How can a small helical protein cover a largely nonpolar surface while satisfying the charged and polar groups around it? That is the problem posed by this mostly helical site on an HTH merR-type domain-containing protein from Bacillota. All structures and binding effects here are computed, and none has been tested experimentally.

Target sequence: MYTIKEVSERTGLSIYTLRYYDKEGLLPLVKRTPSGIRKFSDNDIAWLGLICCLKNSGMSIENIKEFMNLCLKGEETAEIRKDMLLLHKQHILQQMNELEKSLDTVNYKINHYKEIGIFHIDGDKLDAV

Starting minibinder, 63 residues: MRITRSQLDLFYDFYAAFLGGRSRRLRRRFEREARARIADSGGDLDSTAARIADLFFRLRRAA

At the start, the binder's first helix lays aromatic side chains along the target from Ala46 to Asn56. Its third helix meets target residues including Arg10, Asp42, Ile45 and Cys52.

## Mutant 1

If the starting design acquires Tyr15Gln/Arg27Ala/Ala49Gly, which way does binding move?

Result: Upward, the prediction says. In the binder's first helix, Tyr15 packs against target Gly49 and hydrogen-bonds to the backbone of target Ala46. The slimmer Gln15 gives up that bond but reaches both Gly49 and Cys53. Binder position 27 has no steady contact and position 49 only grazes the target, before and after. Elsewhere, binder Asp46, Ala50 and Phe57 gain contact with target Asn43, Ile45 and Leu13, respectively. The helices may settle more closely, though no single substitution can be credited. All three are carried forward.

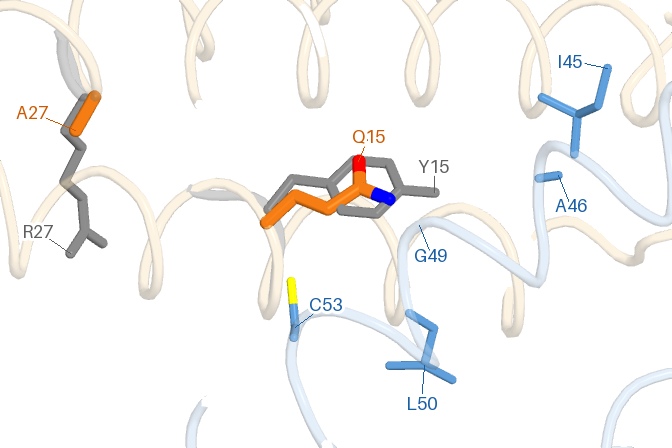
Tyr15Gln/Arg27Ala, with old side chains gray, new ones orange, and target residues including Ala46, Gly49 and Cys53 blue. In every panel, a dashed line is a polar contact in that particular model; only those that persist from model to model count as bonds in the text.

## Mutant 2

Should Glu31Arg be avoided?

Result: No, it boosts predicted binding. Position 31, in the binder's second helix, has no steady target contact with either charge. Elsewhere, binder Ser6 gains target Glu75 and binder Phe14 gains target Phe67, while binder Phe57 loses target Leu13 and binder Arg51 nears the target's like-charged Arg10. These mixed shifts do not clearly explain the gain. Glu31Arg joins the best design so far.

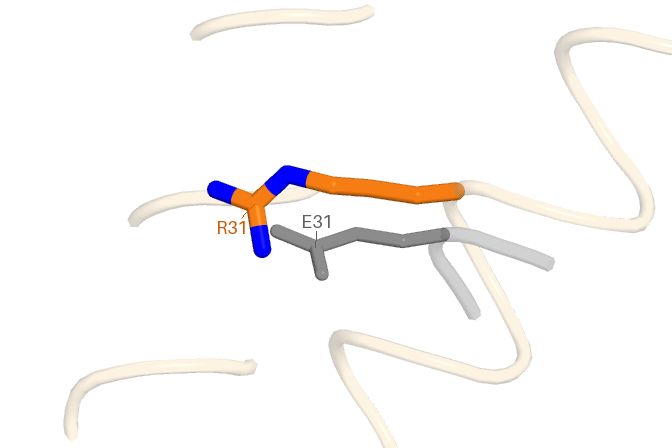
Glu31Arg, with no target residue close enough to draw.

## Mutant 3

After Met1Ala/Gln7Arg/Phe11Tyr, how well does the design bind?

Result: Less well than before, as modelled. Binder Ala1 keeps the backbone hydrogen bond to target Asn43 but lacks methionine's reach to target Leu72. Binder Arg7 only brushes target Trp47, where glutamine packs, while Tyr11 keeps phenylalanine's partners. Lost packing may be the cost, and the substitutions are dropped.

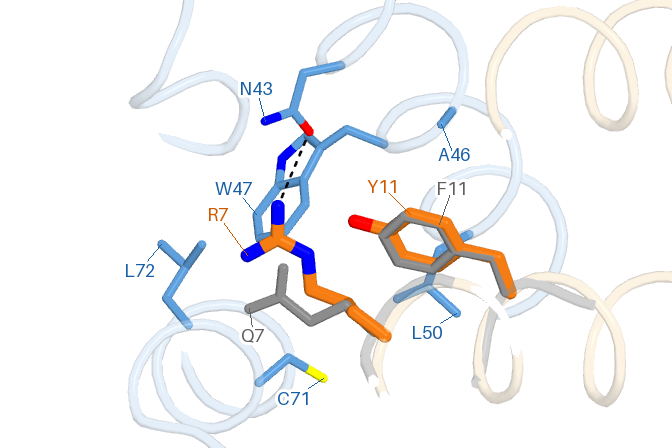
Gln7Arg/Phe11Tyr with target Asn43, Trp47, Leu50 and Leu72.

## Mutant 4

Is binding lost with Phe14Tyr?

Result: Yes, predicted binding declines. Phe14, in the binder's first helix, sits among target Leu50, Cys53, Leu54, Phe67 and Leu85. Tyrosine loses Cys53 and gains no hydrogen bond to the target. Its hydroxyl probably suits this greasy pocket poorly, and Phe14 stays.

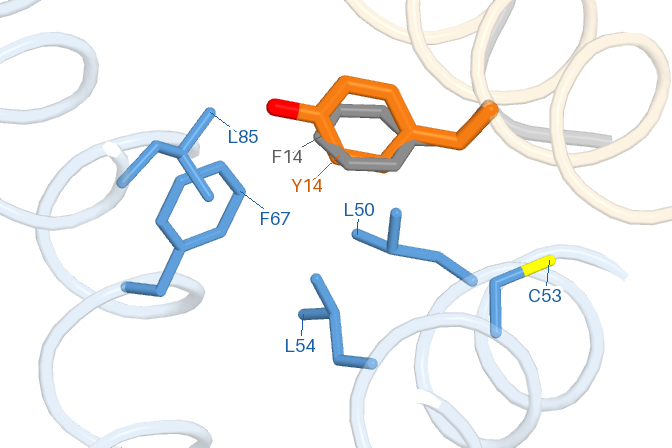
Phe14Tyr with target Leu50, Cys53, Leu54, Phe67 and Leu85.

## Mutant 5

If the best design so far acquires Ile3Val/Phe11Trp/Ala53Leu, where does binding go?

Result: Sharply downward in the prediction, with no reliable bound arrangement. Beforehand, binder Ile3 rests on target Asn43, Phe11 on target Ala46, Trp47 and Leu50, and Ala53 on target Ile45. Enlarging the latter two may crowd the interface, while valine shortens the first. The effects cannot be separated, and none of the substitutions is kept.

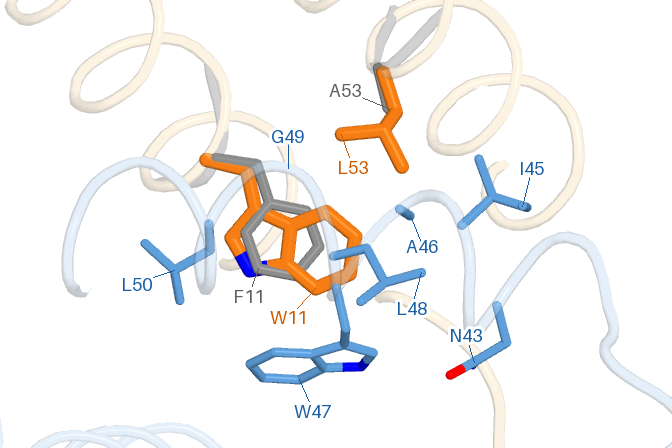
Phe11Trp/Ala53Leu laid onto the earlier pose, with target Ile45, Ala46, Trp47 and Leu50.

## Mutant 6

Should Ile3Thr/Gln7Met/Arg60Leu be avoided?

Result: Yes, predicted binding drops steeply, and the binder's placement becomes uncertain. Binder Ile3 and Gln7 normally lie against target Asn43 and Trp47, while binder Arg60 only skims target Thr11, Cys52 and Asn56. Without trustworthy new contacts, the cause is unresolved. The set is discarded.

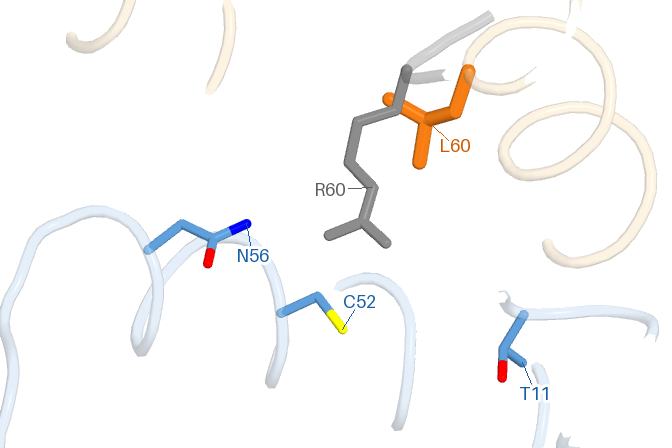
Arg60Leu laid onto the earlier pose, with target Thr11, Cys52 and Asn56.

## Mutant 7

How well does the design bind after Ala50Ile?

Result: Far less well, by prediction, and no dependable complex emerges. Ala50, in the binder's third helix, fits its methyl group against target Asp42 and Ile45. Branched isoleucine probably needs more room than this close approach allows. Alanine stays.

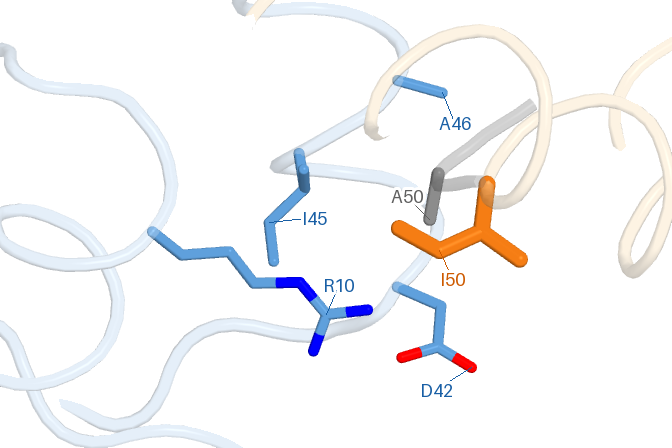
Ala50Ile with target Arg10, Asp42, Ile45 and Ala46.

## Mutant 8

Does Gln15Trp cost binding?

Result: Yes, the computed loss is large. Binder Trp15 keeps target Gly49 and hydrogen-bonds to its backbone, but trades target Cys53 for Ala46. Meanwhile binder Asp46 and Ala50 lose target Asn43 and Ile45. Those contacts are also absent with the original Tyr15, suggesting that a bulky ring here props the third helix away. Gln15 is retained.

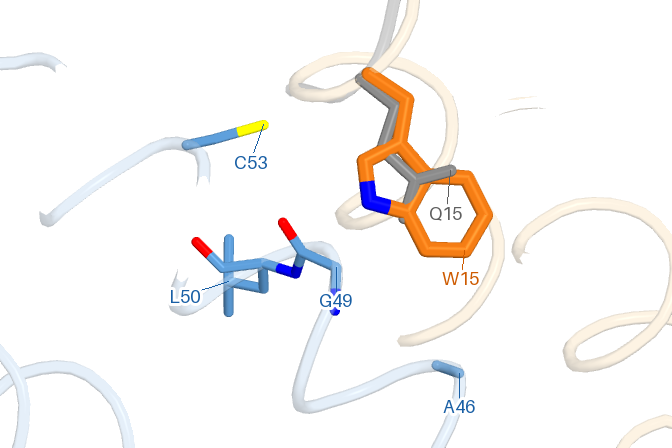
Gln15Trp with target Ala46, Gly49, Leu50 and Cys53.

## Mutant 9

Which way would Asp46Leu move binding?

Result: Far downward, as modelled. Binder Asp46 hydrogen-bonds to target Asn43; leucine still touches that residue, but its side chain cannot make the bond. Binder Met1 and Ile3 also lose their hold on Asn43, so the aspartate may organize this whole corner. It stays.

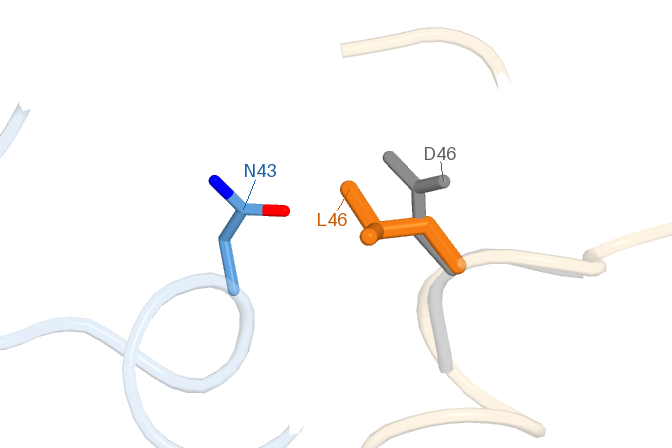
Asp46Leu with target Asn43, the old binder laid onto the new pose.

## Mutant 10

Is Phe57Tyr one to avoid?

Result: Yes, expected binding drops. Phe57, in the binder's third helix, nestles among target Thr11, Leu48, Gly49 and Cys52. Tyrosine exchanges Cys52 for target Arg10 and hydrogen-bonds to the target backbone at Ile45 and Gly49, while binder Gln15 loses Gly49. The new bonds may not repay the altered packing and the cost of taking a hydroxyl out of water. Phe57 remains.

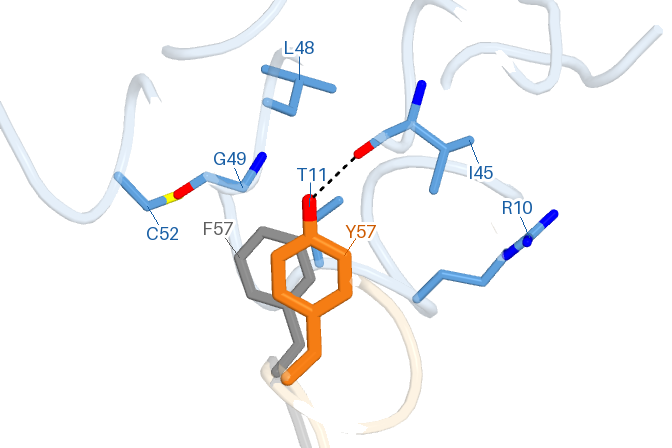
Phe57Tyr with target Arg10, Thr11, Ile45, Gly49 and Cys52.

## Mutant 11

After Phe56Tyr, how does binding compare?

Result: It is predicted to be weaker. Both rings reach from the binder's third helix to target Cys53, so the contacts do not explain the difference. Phe56 is kept.

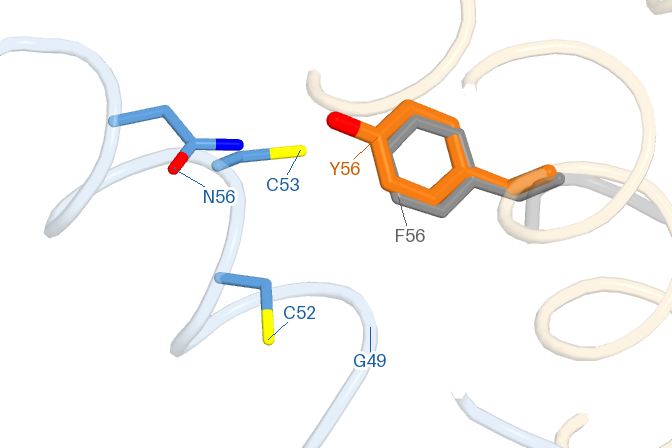
Phe56Tyr with target Gly49, Cys52, Cys53 and Asn56.

## Mutant 12

Is binding lost with Ser6Asp/Ala50Lys/Phe57His?

Result: Yes, modelled binding falls sharply, leaving no credible pose. Binder Ser6 hydrogen-bonds to target Glu75, which aspartate could repel. Lysine may crowd target Asp42 and Ile45, and histidine brings polarity to the site of binder Phe57. Any of these could contribute, and all are dropped.

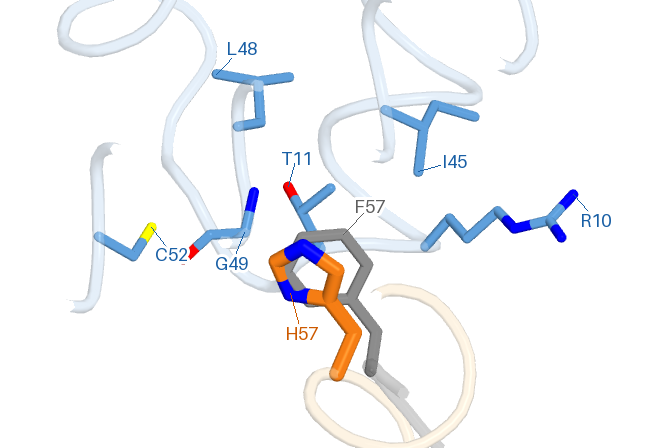
Phe57His with target Thr11, Leu48, Gly49 and Cys52.

## Mutant 13

Suppose the best design so far takes on Leu10Ile/Gln15Gly/Phe18Tyr: which way does binding move?

Result: Steeply downward, by prediction. Along the binder's first helix, Ile10 loses leucine's packing against target Cys71, Gly15 only grazes target Cys53, and Tyr18 keeps target Asn56 but loses Cys53. Glycine may also loosen the helix, though its role is not isolated. The set is rejected.

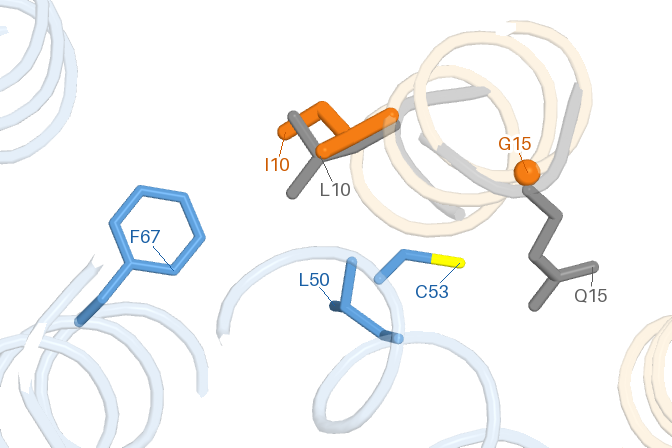
Leu10Ile/Gln15Gly with target Leu50, Cys53 and Phe67, the old binder laid onto the new pose.

## Mutant 14

Should Met1Leu/Asp46Glu/Ala50Phe be avoided?

Result: Yes, computed binding is much weaker. Binder position 1 leaves target Asn43 and Leu72 for Trp47, and binder Glu46 has no steady contact, so the hydrogen bonds from these positions to Asn43 vanish. Binder Phe50 still meets target Asp42 and Ile45, but its bulk may displace its neighbours. None is carried forward.

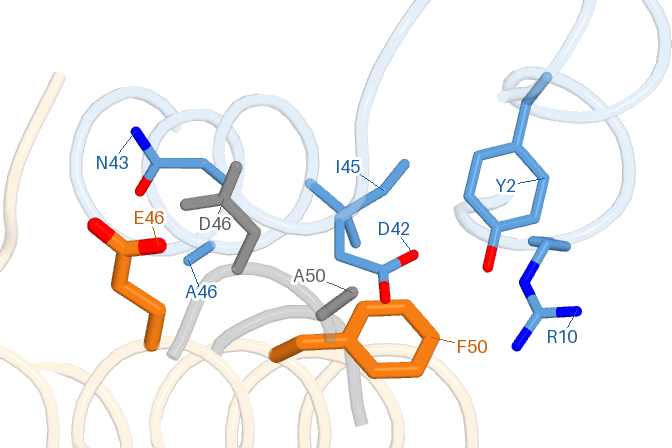
Asp46Glu/Ala50Phe with target Asp42, Asn43 and Ile45.

## Mutant 15

With Phe11Ile in place, how well does the design bind?

Result: Less well, the prediction indicates. Isoleucine keeps the ring's target partners, Ala46, Trp47 and Leu50, but binder Asp46 loses its hydrogen bond to target Asn43. The flat ring may seat the binder better than a branched chain does. Phe11 stays.

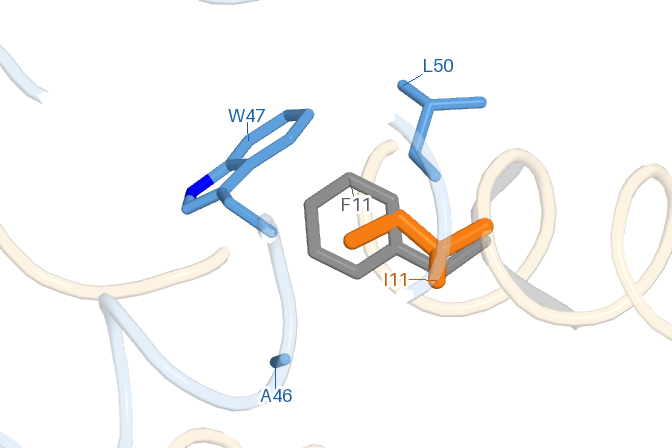
Phe11Ile with target Ala46, Trp47 and Leu50.

## Mutant 16

Does Ile3Ala cost binding?

Result: Yes, predicted binding declines greatly. In the binder's opening loop, Ile3 leans on target Asn43, which alanine scarcely reaches. Binder Asp46 loses its bond to Asn43, and binder Gln7 and Gln15 lose target Trp47 and Gly49. Isoleucine seems to brace the surrounding interface and is retained.

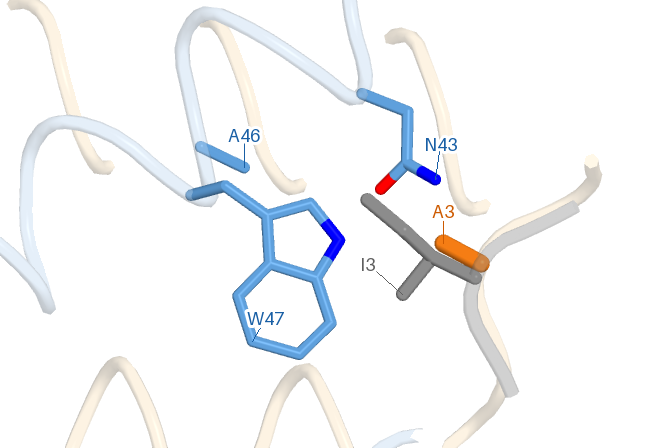
Ile3Ala with target Asn43, Ala46 and Trp47.

## Mutant 17

Where would Phe18Arg take binding?

Result: Far downward in the prediction, with no convincing placement on the target. Binder Phe18 covers target Cys53 and Asn56, and a flexible, charged arginine probably replaces that nonpolar face poorly. The substitution is dropped.

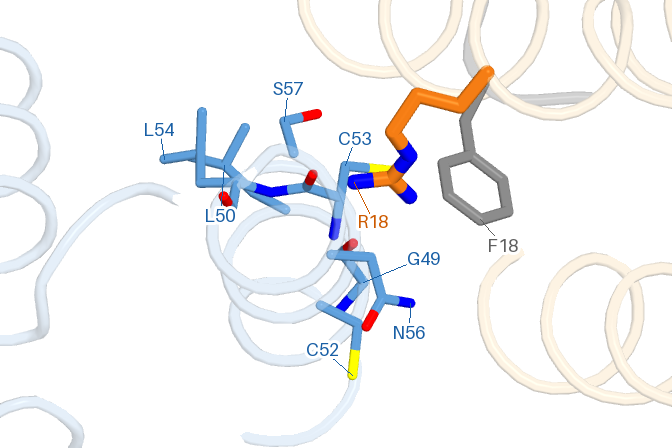
Phe18Arg laid onto the earlier pose, with target Cys52, Cys53 and Asn56.

## What this target wants

The best design overall is mutant 2, carrying Tyr15Gln/Arg27Ala/Glu31Arg/Ala49Gly. It is predicted to bind far better than the start, with a confidently modelled interface.

Final sequence: MRITRSQLDLFYDFQAAFLGGRSRRLARRFRREARARIADSGGDLDSTGARIADLFFRLRRAA

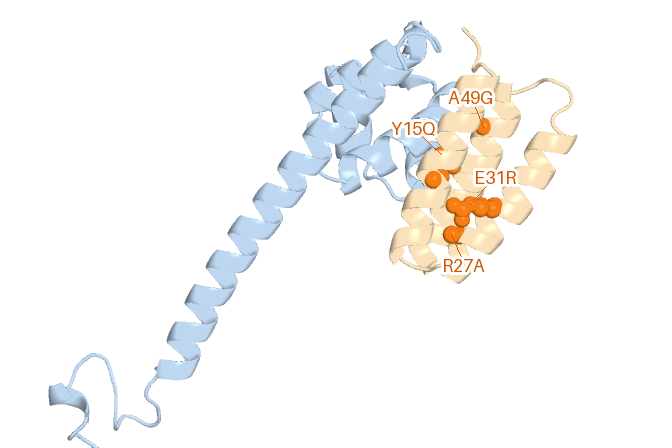
The final complex, with the target pale blue, the binder pale orange and side chains that differ from the start as orange spheres.

The predictions favor phenylalanine at binder positions 11, 14, 18, 56 and 57, clustered around the target helix bearing Gly49, Leu50 and Cys53. Beside these rings, they favor a slender Gln15 and a small Ala50. At target Asn43, they favor a hydrogen bond from binder Asp46 and packing from binder Ile3. Binder Arg31 helps without steady contact, while the benefits of binder Gln15, Ala27 and Gly49 over the start are seen only together.

The predictions argue against hydroxyls on binder rings 14, 56 and 57, isoleucine at 11, arginine at 18, bulk at 15 or 50, a nonpolar residue at 46 and a shortened side chain at 3. A new hydrogen bond is no assurance of better predicted binding when it disturbs the existing fit.